# Fitting a nanobody to a bacterial MmcQ/YjbR protein

A phenylalanine on a loop was the landmark of this site, cradled by side chains from a nanobody's framework and binding loops alike. It belonged to the target, a bacterial DNA-binding protein of the MmcQ/YjbR family. All structures and effects on binding described here came from computer prediction, not from measurements at the bench.

Target sequence: MTPEAFRDLALSFPEAEAASHFDSADARVRNKIFASRIDQDIAVLKLTPEQQQMLCEAEPEIFEPVKNAWGAKGWTQFHSTRADNATATSALWMAWRNTAPKSLLKQHTQTEF

Starting nanobody sequence: QVQLQESGGGLVQAGGSLRLSCTTSGFTEILSELSWFRQAPGEEREFVGRIHLLVGIIRYADSVKGRFTISRDNAKNTFYLQMNSLKTEDTAVYYCAAFNPEEVVSYWGQGTQVTVSS

The predicted pose of the binder on its target:
């Protein structure tokens, strides 16, 4: 998908907001980052180690752990130009749920995308 | 607490070279990015370049691309800006900065003056 389509998709989740730090574009929920664009075709997603392992095994050309201790925490590189909408939606939903406060999760426990 | 300290600023003639250092201390494992910014008198702070620690990608502002180089020495906890082919318009206070993506917090050094004379 295009970088613009990925950005729009990331911002479609409940209370998702565009922000930035230095020169990097972020998608945040309640001011916590769940996705950040690193380059034109690369983003990082806040996933769990279990979600990272699952996605990297299923789609190794799309998902790759980030380096060092951050990768061990589950932060994952996402190659957005190699992904379709369904793959991006599933991964971004996981990242959003890992980041959103508990009260917001309760409001959206039945949400299907 | 993460702390940043710049060094290596000074006076240099146009066309010359200078190497800035940024020493990082504290719990630096929480950092996702290290960046250089600069600010000339009466102007806004300007992005110079960045290394993204999570993916290893380095990016430069167009105004310095090809002249400035970012590098690291992990053994010294030091982040460098090599400045070549310096111009008078490169005169500024240079700041190093770092980012914690989990707390959404930026850390800034005190700055080091670079003066390029004609």
């Amino acid at each position: 998908m295009t970088p613009e389509a990925f950005r729009d998709l990331a911002l479609s989740f409940p209370e998702a907001e565009a922000a930035s730090h230095f020169d990097s574009a972020d998608a945040r929920v309640r001011n916590k980052i769940f996705a950040s664009r690193i380059d034109q075709d690369i983003a990082v997603l806040k996933l769990t180690p279990e979600q990272q392992q699952m996605l990297c095994e299923a789609e190794p050309e799309i998902f790759e752990p980030v380096k060092n201790a951050w990768g061990a925490k589950g932060w994952t590189q996402f190659h957005s130009t190699r992904a379709d909408n369904a793959t991006a939606t599933s991964a971004l939903w996981m990242a959003w749920r890992n980041t959103a406060p508990k009260s917001l999760l309760k409001q959206h426990t039945q949400t299907e995308f | 607490q993460v702390q940043l300290q710049e060094s290596g600023g000074g006076l240099v003639q146009a066309g010359g070279s200078l190497r800035l250092s940024c020493t990082t201390s504290g719990f630096t494992e929480i950092l996702s990015e290290l960046s250089w910014f600069r600010q000339a008198p009466g102007e806004e702070r300007e992005f110079v370049g960045r290394i993204h620690l999570l993916v290893g990608i380095i990016r430069y502002a167009d105004s310095v691309k090809g002249r400035f180089t970012i590098s690291r020495d992990n053994a010294k906890n030091t982040f460098y800006l090599q400045m070549n082919s310096l111009k008078t318009e490169d005169t500024a206070v240079y700041y190093c900065a770092a980012f914690n993506p989990e707390e959404v917090v930026s850390y800034w050094g005190q700055g080091t003056q670079v003066t390029v004379s004609s």

Numbering runs sequentially along each chain, not by an antibody scheme. Besides that landmark, Phe22, the site included the target's strand residues Ile33, Ile38 and Trp75 and its helical Trp70. Each mutation was made in the binder, on the best design so far, called the template.

## Trial 1: p.His52Ser

The binder's His52, in CDR2, rested against target Ile38. Compared with the starting template, p.His52Ser was predicted to bind better, and it was carried forward.

Ser52 only grazed Ile38, but binder Leu53 gained a backbone hydrogen bond to target Asn68, and binder Ile57 reached target Asp39. Binder Glu33 stopped packing against target His21. Removing the bulky ring may have let CDR2 settle more closely.

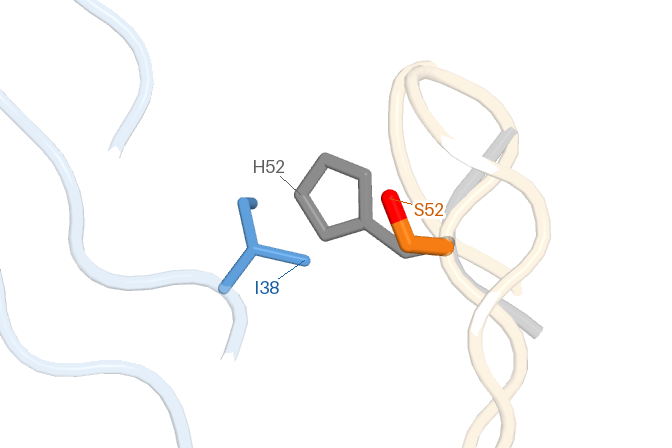
The p.His52Ser mutation, with the old side chain in gray, the new one in orange and target Ile38 in blue. These views use one predicted model apiece and draw its polar contacts as dashes; the text follows the consensus of the predictions, so the two can differ.

## Trial 2: p.Val55Trp

Val55 of CDR2 lay against target Ile38 and Gln77. When p.Val55Trp was put into the binder, predicted affinity fell sharply.

The tryptophan leaned on target Arg37 instead. Despite some new contacts elsewhere, CDR1 lost its hydrogen bonds to target Trp70 and His21. The indole was probably too large for valine's niche and shifted the whole binder.

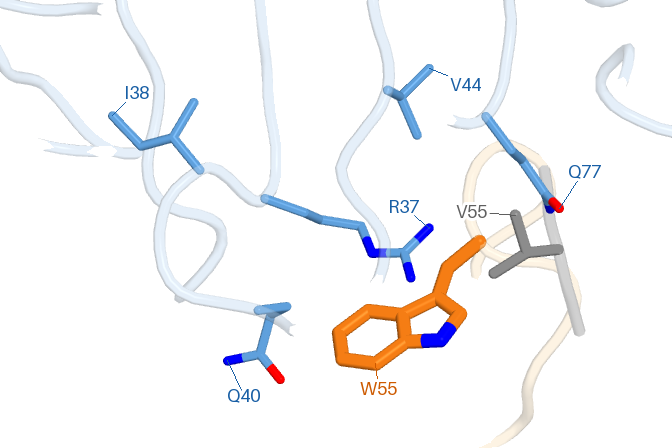
The p.Val55Trp mutation near target Arg37, Ile38 and Gln77.

## Trial 3: p.Phe99Tyr

Phe99 of CDR3 nestled among target His21, Phe22 and Ile33. When p.Phe99Tyr was modeled, the complex was greatly destabilized.

Tyrosine kept the same partners, so the contacts did not explain the loss. One possibility is that its hydroxyl was buried without a hydrogen bond to repay the cost of leaving water.

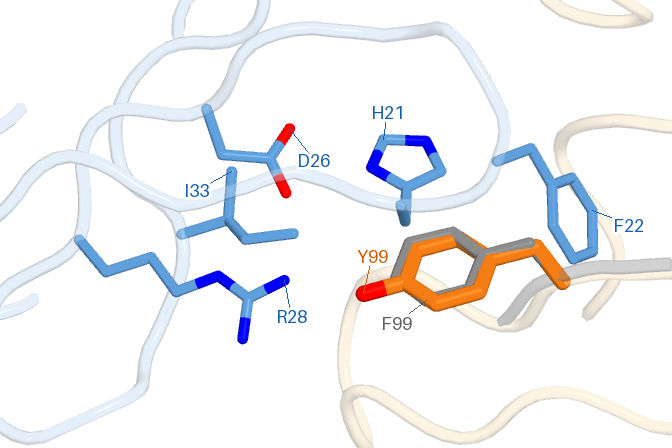
The p.Phe99Tyr mutation among target His21, Phe22 and Ile33.

## Trial 4: p.Leu31Lys

Leu31 of CDR1 hydrogen-bonded through its backbone to target Trp70. There was reason to expect that p.Leu31Lys made binding weaker.

Lys31 hardly reached Trp70. Binder Ile30 moved against that ring and binder Arg50 changed backbone partners, while binder Glu29 and Glu33 lost hydrogen bonds to target Trp70 and His21, respectively. Leucine may have helped hold CDR1 in shape, a way for a side chain to matter even when the backbone makes the contact.

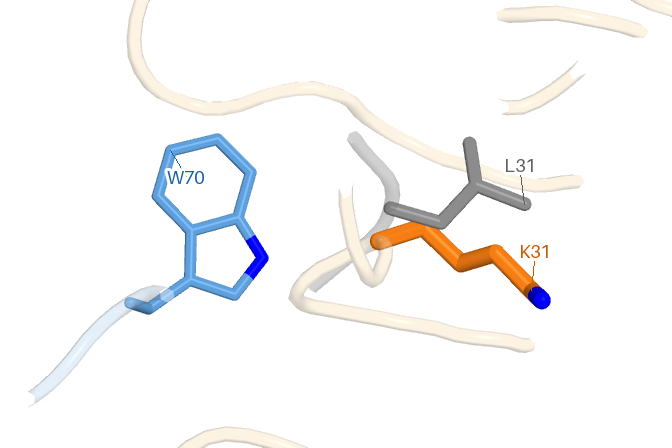
The p.Leu31Lys mutation beside target Trp70.

## Trial 5: p.Glu29Asp

Glu29 of CDR1 also made a backbone hydrogen bond to target Trp70. The p.Glu29Asp variant's predicted affinity was roughly maintained, and the template kept glutamate.

Aspartate preserved both the bond and the charge, so side-chain length apparently mattered little.

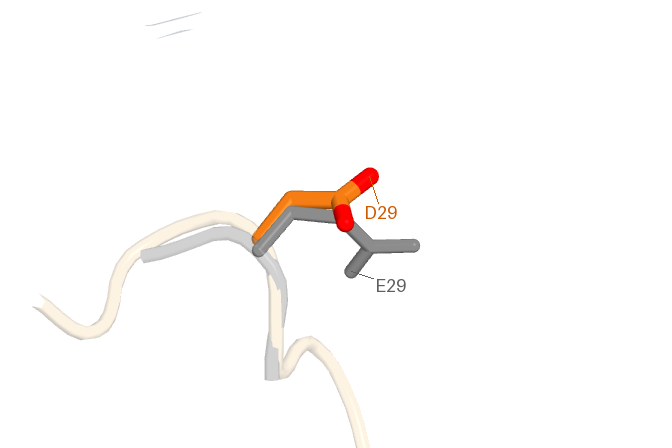
The p.Glu29Asp mutation, with no target residue near enough to be drawn.

## Trial 6: p.Phe99Trp

This trial returned to binder Phe99 and its target neighbors His21, Phe22 and Ile33. Set against the template, p.Phe99Trp came out worse in the prediction.

Tryptophan retained those neighbors and added a hydrogen bond to His21. The contacts alone did not account for the decline, though the larger ring may have crowded a space suited to phenylalanine.

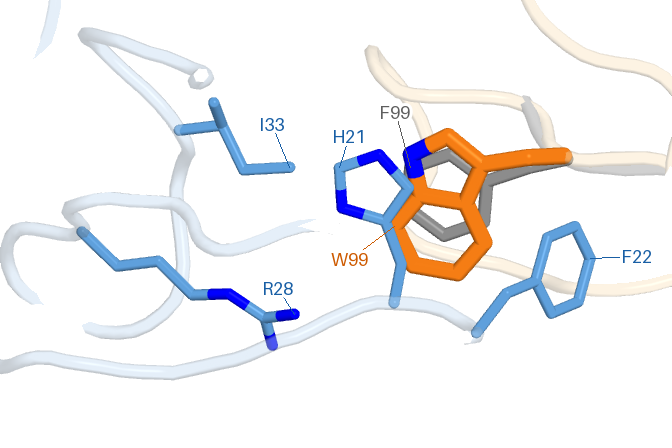
The p.Phe99Trp mutation with target His21, Phe22, Arg28 and Ile33.

## Trial 7: p.Ala97Met

Ala97, at the base of CDR3, touched target Phe22. With p.Ala97Met in the binder, computed affinity fell.

Methionine merely brushed target His21 and Phe22. Binder Glu33 gained packing against His21, but binder Glu33, Ser35 and Phe99 all lost their hold on Phe22. Alanine's small size probably left the room that this ring needed.

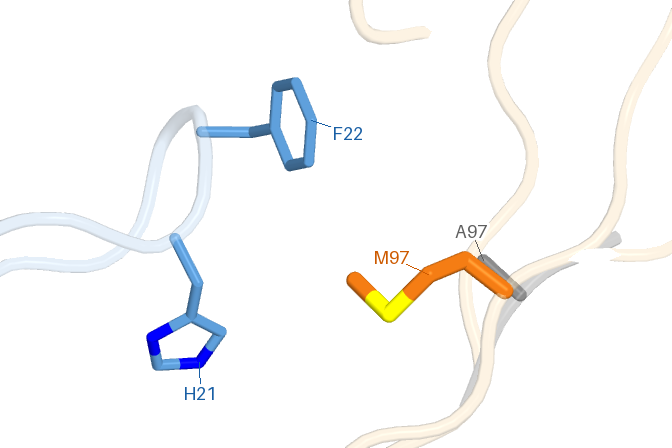
The p.Ala97Met mutation beside target His21 and Phe22.

## Trial 8: p.Val104His

Val104 of CDR3 made a nonpolar contact with target Ile33. Modeling p.Val104His gave a much less stable complex.

Histidine lay against target Lys32 and Ile33 and hydrogen-bonded to the backbone of target Asn31 and Ile33. These richer contacts left the result unexplained. Perhaps they could not offset the cost of stripping water from a polar ring.

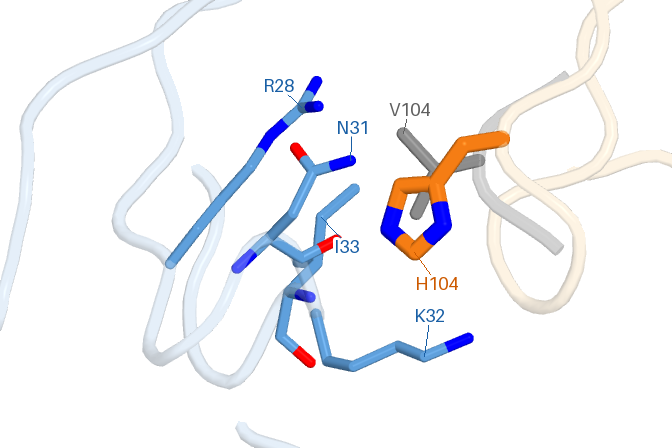
The p.Val104His mutation near target Asn31, Lys32 and Ile33.

## Trial 9: p.Ser52Asn

The template's Ser52 was only just in contact with target Ile38. The p.Ser52Asn mutation was expected to make binding neither appreciably stronger nor weaker, so serine stayed.

Asparagine restored packing against Ile38. Since histidine had made that contact too, modest size seemed more important here than touching the isoleucine.

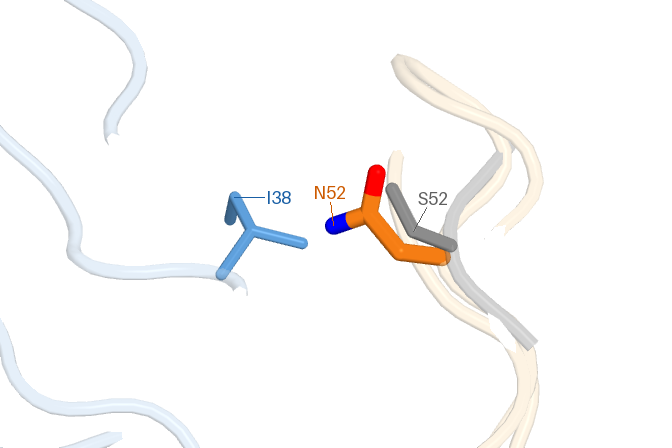
The p.Ser52Asn mutation beside target Ile38.

## Trial 10: p.Phe99Leu

Binder Phe99 presented an aromatic ring to target His21, Phe22 and Ile33. The p.Phe99Leu variant's predicted affinity decreased steeply.

The binder could not be placed reliably, so no new contacts could be read. Together with the tyrosine and tryptophan results, this suggested a need for a flat, nonpolar ring of just phenylalanine's size.

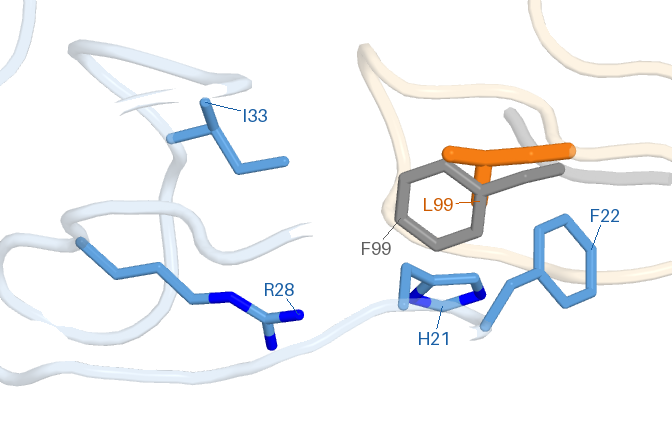
The p.Phe99Leu mutation with target His21, Phe22 and Ile33.

## Trial 11: p.Ser106Leu

Ser106 of CDR3 bordered target Phe22. Relative to the template, p.Ser106Leu was computed to bind far worse.

Leucine still touched Phe22, and CDR2 found new contacts with target Gln77 and Arg37. However, binder Phe47 left target Asp23, and binder Glu33 and Arg50 lost hydrogen bonds to target Ser24 and the Ile38 backbone, respectively. The extra bulk may have tilted the binder.

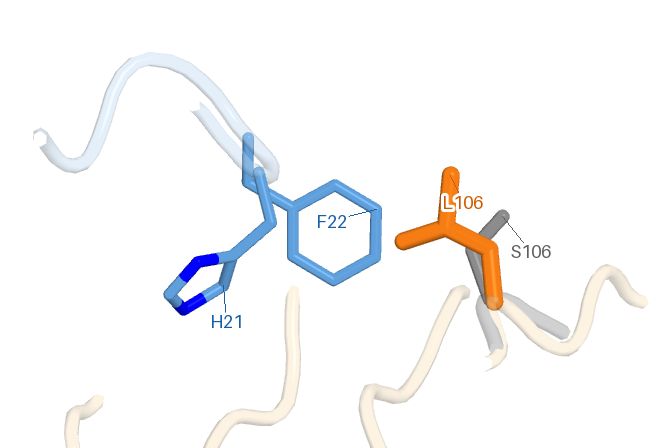
The p.Ser106Leu mutation near target His21 and Phe22.

## Trial 12: p.Ile57Leu

Ile57 of CDR2 sat against target Asp39. When p.Ile57Leu was introduced, predicted affinity held about level, and the template was unchanged.

Leucine made the same contact, suggesting that this spot was indifferent to where the side chain branched.

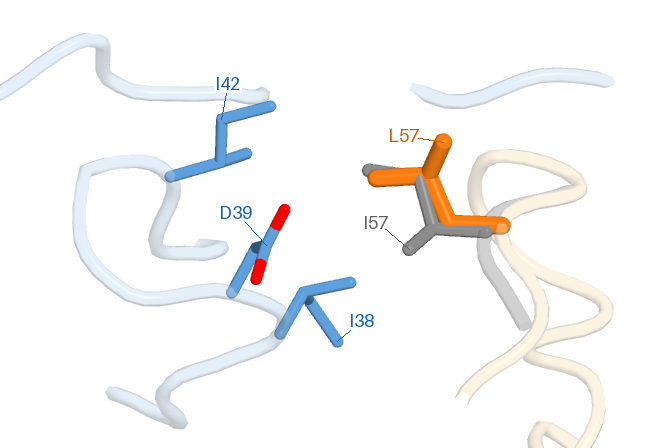
The p.Ile57Leu mutation with target Ile38, Asp39 and Ile42.

## Trial 13: p.Glu33Asn

Glu33 of CDR1 hydrogen-bonded to target His21 and Ser24 and touched target Phe22. When p.Glu33Asn was modeled, the stability of the complex was essentially unaffected, and glutamate was retained.

Asparagine kept only the Phe22 contact, and binder Leu31 lost its bond to target Trp70. Meanwhile, binder Phe47 met Phe22 and binder Arg50 bonded to its backbone. These gains plausibly balanced the losses.

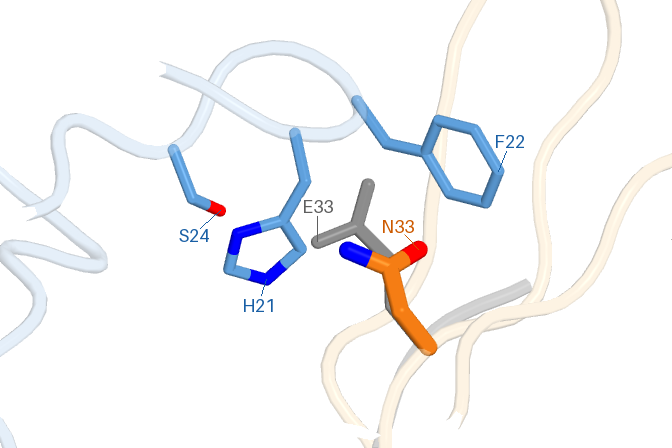
The p.Glu33Asn mutation near target His21, Phe22 and Ser24.

## Trial 14: p.Gly56Asp

Gly56 of CDR2 had no lasting contact with the target. There was reason to expect that p.Gly56Asp left binding about as strong as before, and it was not adopted.

Aspartate lay against target Lys67 and formed a salt bridge with it. Such pairs often earn little at a protein's surface, where water competes for both charges, and that may have applied here.

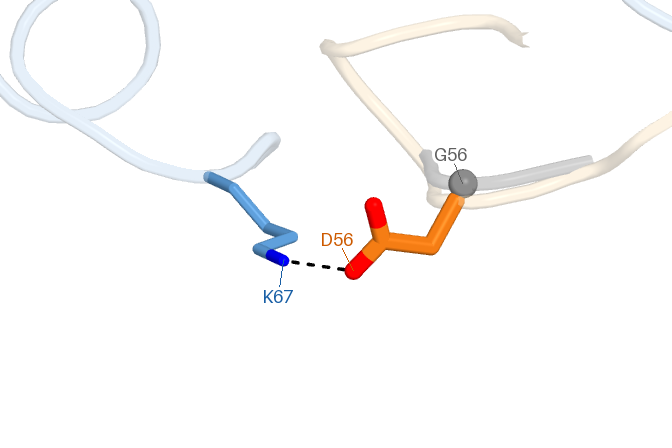
The p.Gly56Asp mutation beside target Lys67.

## Trial 15: p.Ser106Asp

Binder Ser106 formed part of the rim around target Phe22. The p.Ser106Asp variant's computed affinity decreased.

Aspartate maintained that contact, but binder Glu33 lost its hydrogen bond to target Ser24. Both replacements at this position were larger than serine, pointing to limited room, and a charge beside the aromatic ring may also have been unwelcome.

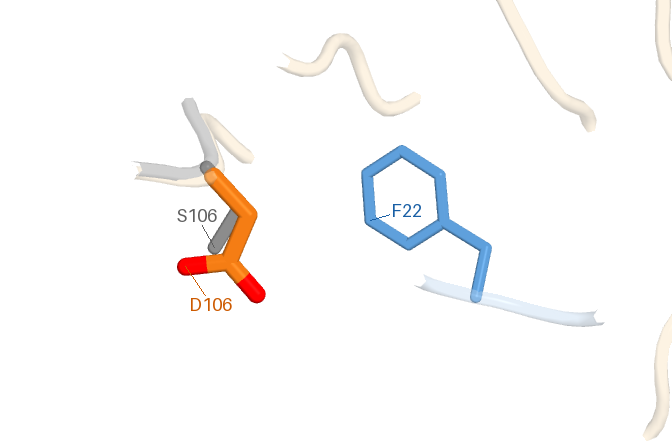
The p.Ser106Asp mutation beside target Phe22.

## Trial 16: p.Val55Asn

Binder Val55 fitted against target Ile38 and Gln77. Next to the template, p.Val55Asn was predicted to be a far worse binder.

Asparagine only skimmed target Arg37 and Gln77. Binder Glu33 gained a salt bridge to Arg37, but binder Arg50 came close to that like charge and lost its bond to the target's Ile38 backbone. Contacts with target Trp70 and Asp39 also lapsed. As with tryptophan, losing a compact nonpolar side chain seemed to unseat the interface.

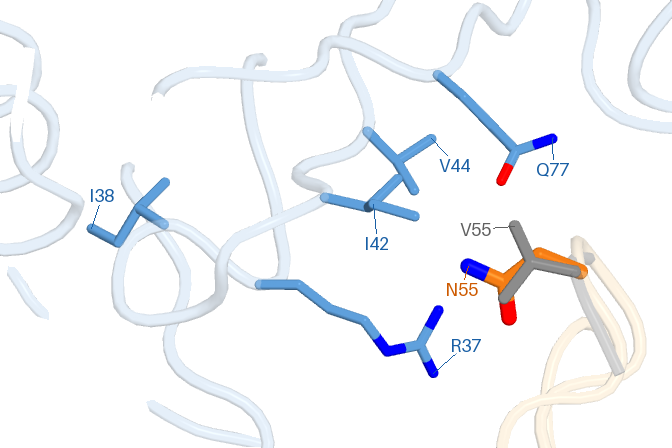
The p.Val55Asn mutation near target Arg37, Ile38 and Gln77.

## Trial 17: p.Leu54Met

Leu54 of CDR2 occupied a hydrophobic patch formed by target Val44, Val66 and Trp70. With p.Leu54Met in the binder, predicted affinity rose, and this variant became the template.

Methionine kept those partners and also reached target Trp75. Binder Ser32 settled against target Trp70 and binder Phe47 against target Phe22, although binder Glu29 lost its backbone bond. The longer, more flexible chain probably filled the patch more completely.

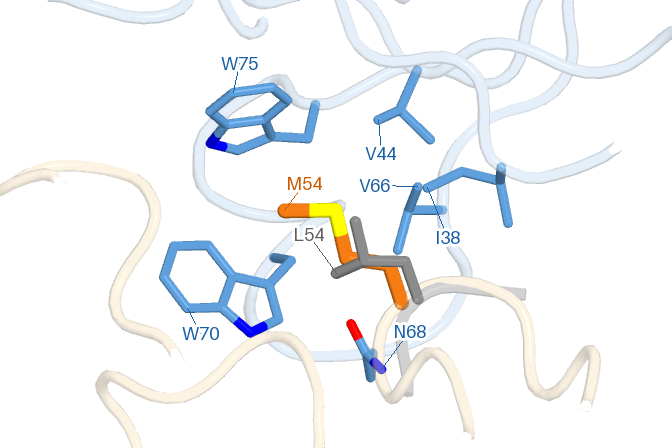
The p.Leu54Met mutation among target Val44, Val66, Trp70 and Trp75.

## Trial 18: p.Pro101Ile

Pro101 of CDR3 rested on target Trp70. When p.Pro101Ile was modeled, the complex was stabilized, and the mutation was kept.

Isoleucine spanned target Ile33, Trp70 and Trp75. Binder Arg50, Glu102 and Val104 gained packing against target Phe22, Trp75 and Lys32, respectively. Wider nonpolar coverage was the likely benefit, perhaps helped by freeing the loop from proline's constraint.

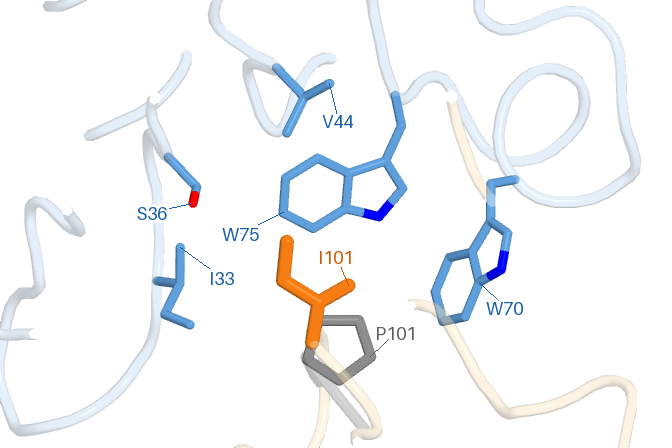
The p.Pro101Ile mutation among target Ile33, Trp70 and Trp75.

## What this target wants from a binder

The best design of the series combined p.His52Ser, p.Leu54Met and p.Pro101Ile. It was predicted to bind far better than the start, with a confidently modeled interface.

Final nanobody sequence: QVQLQESGGGLVQAGGSLRLSCTTSGFTEILSELSWFRQAPGEEREFVGRISLMVGIIRYADSVKGRFTISRDNAKNTFYLQMNSLKTEDTAVYYCAAFNIEEVVSYWGQGTQVTVSS

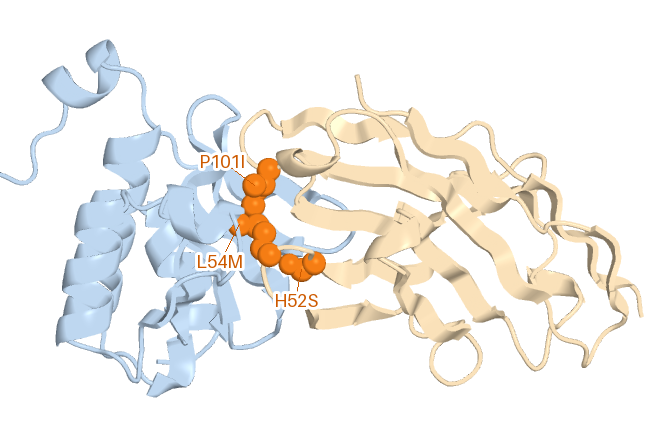
The whole final complex, with the target in pale blue, the binder in pale orange and the side chains that differ from the start as orange spheres.

The predictions favored a closely fitted cradle for target Phe22. On the binder, that meant phenylalanine at 99 and small side chains at 97 and 106, alongside framework Ser35, Phe37 and Phe47. They also favored covering target Trp70 and Trp75 with nonpolar side chains, namely the binder's Met54 and Ile101. Elsewhere on the binder, they preferred compact valines at 55 and 104, leucine at 31 and a small polar residue at 52. Binder Arg50, Arg59 and Glu102 supplied hydrogen bonds or salt bridges but were never varied, while positions 29, 33, 56 and 57 tolerated the replacement tried at each.

The predictions argued against adding bulk around target Phe22, altering the ring of binder Phe99, enlarging binder Val55 to a tryptophan, or putting polar residues at binder positions 31, 55 and 104. An extra hydrogen bond or salt bridge was no guarantee of improvement, and the modeled site responded best to nonpolar side chains sized to the space available.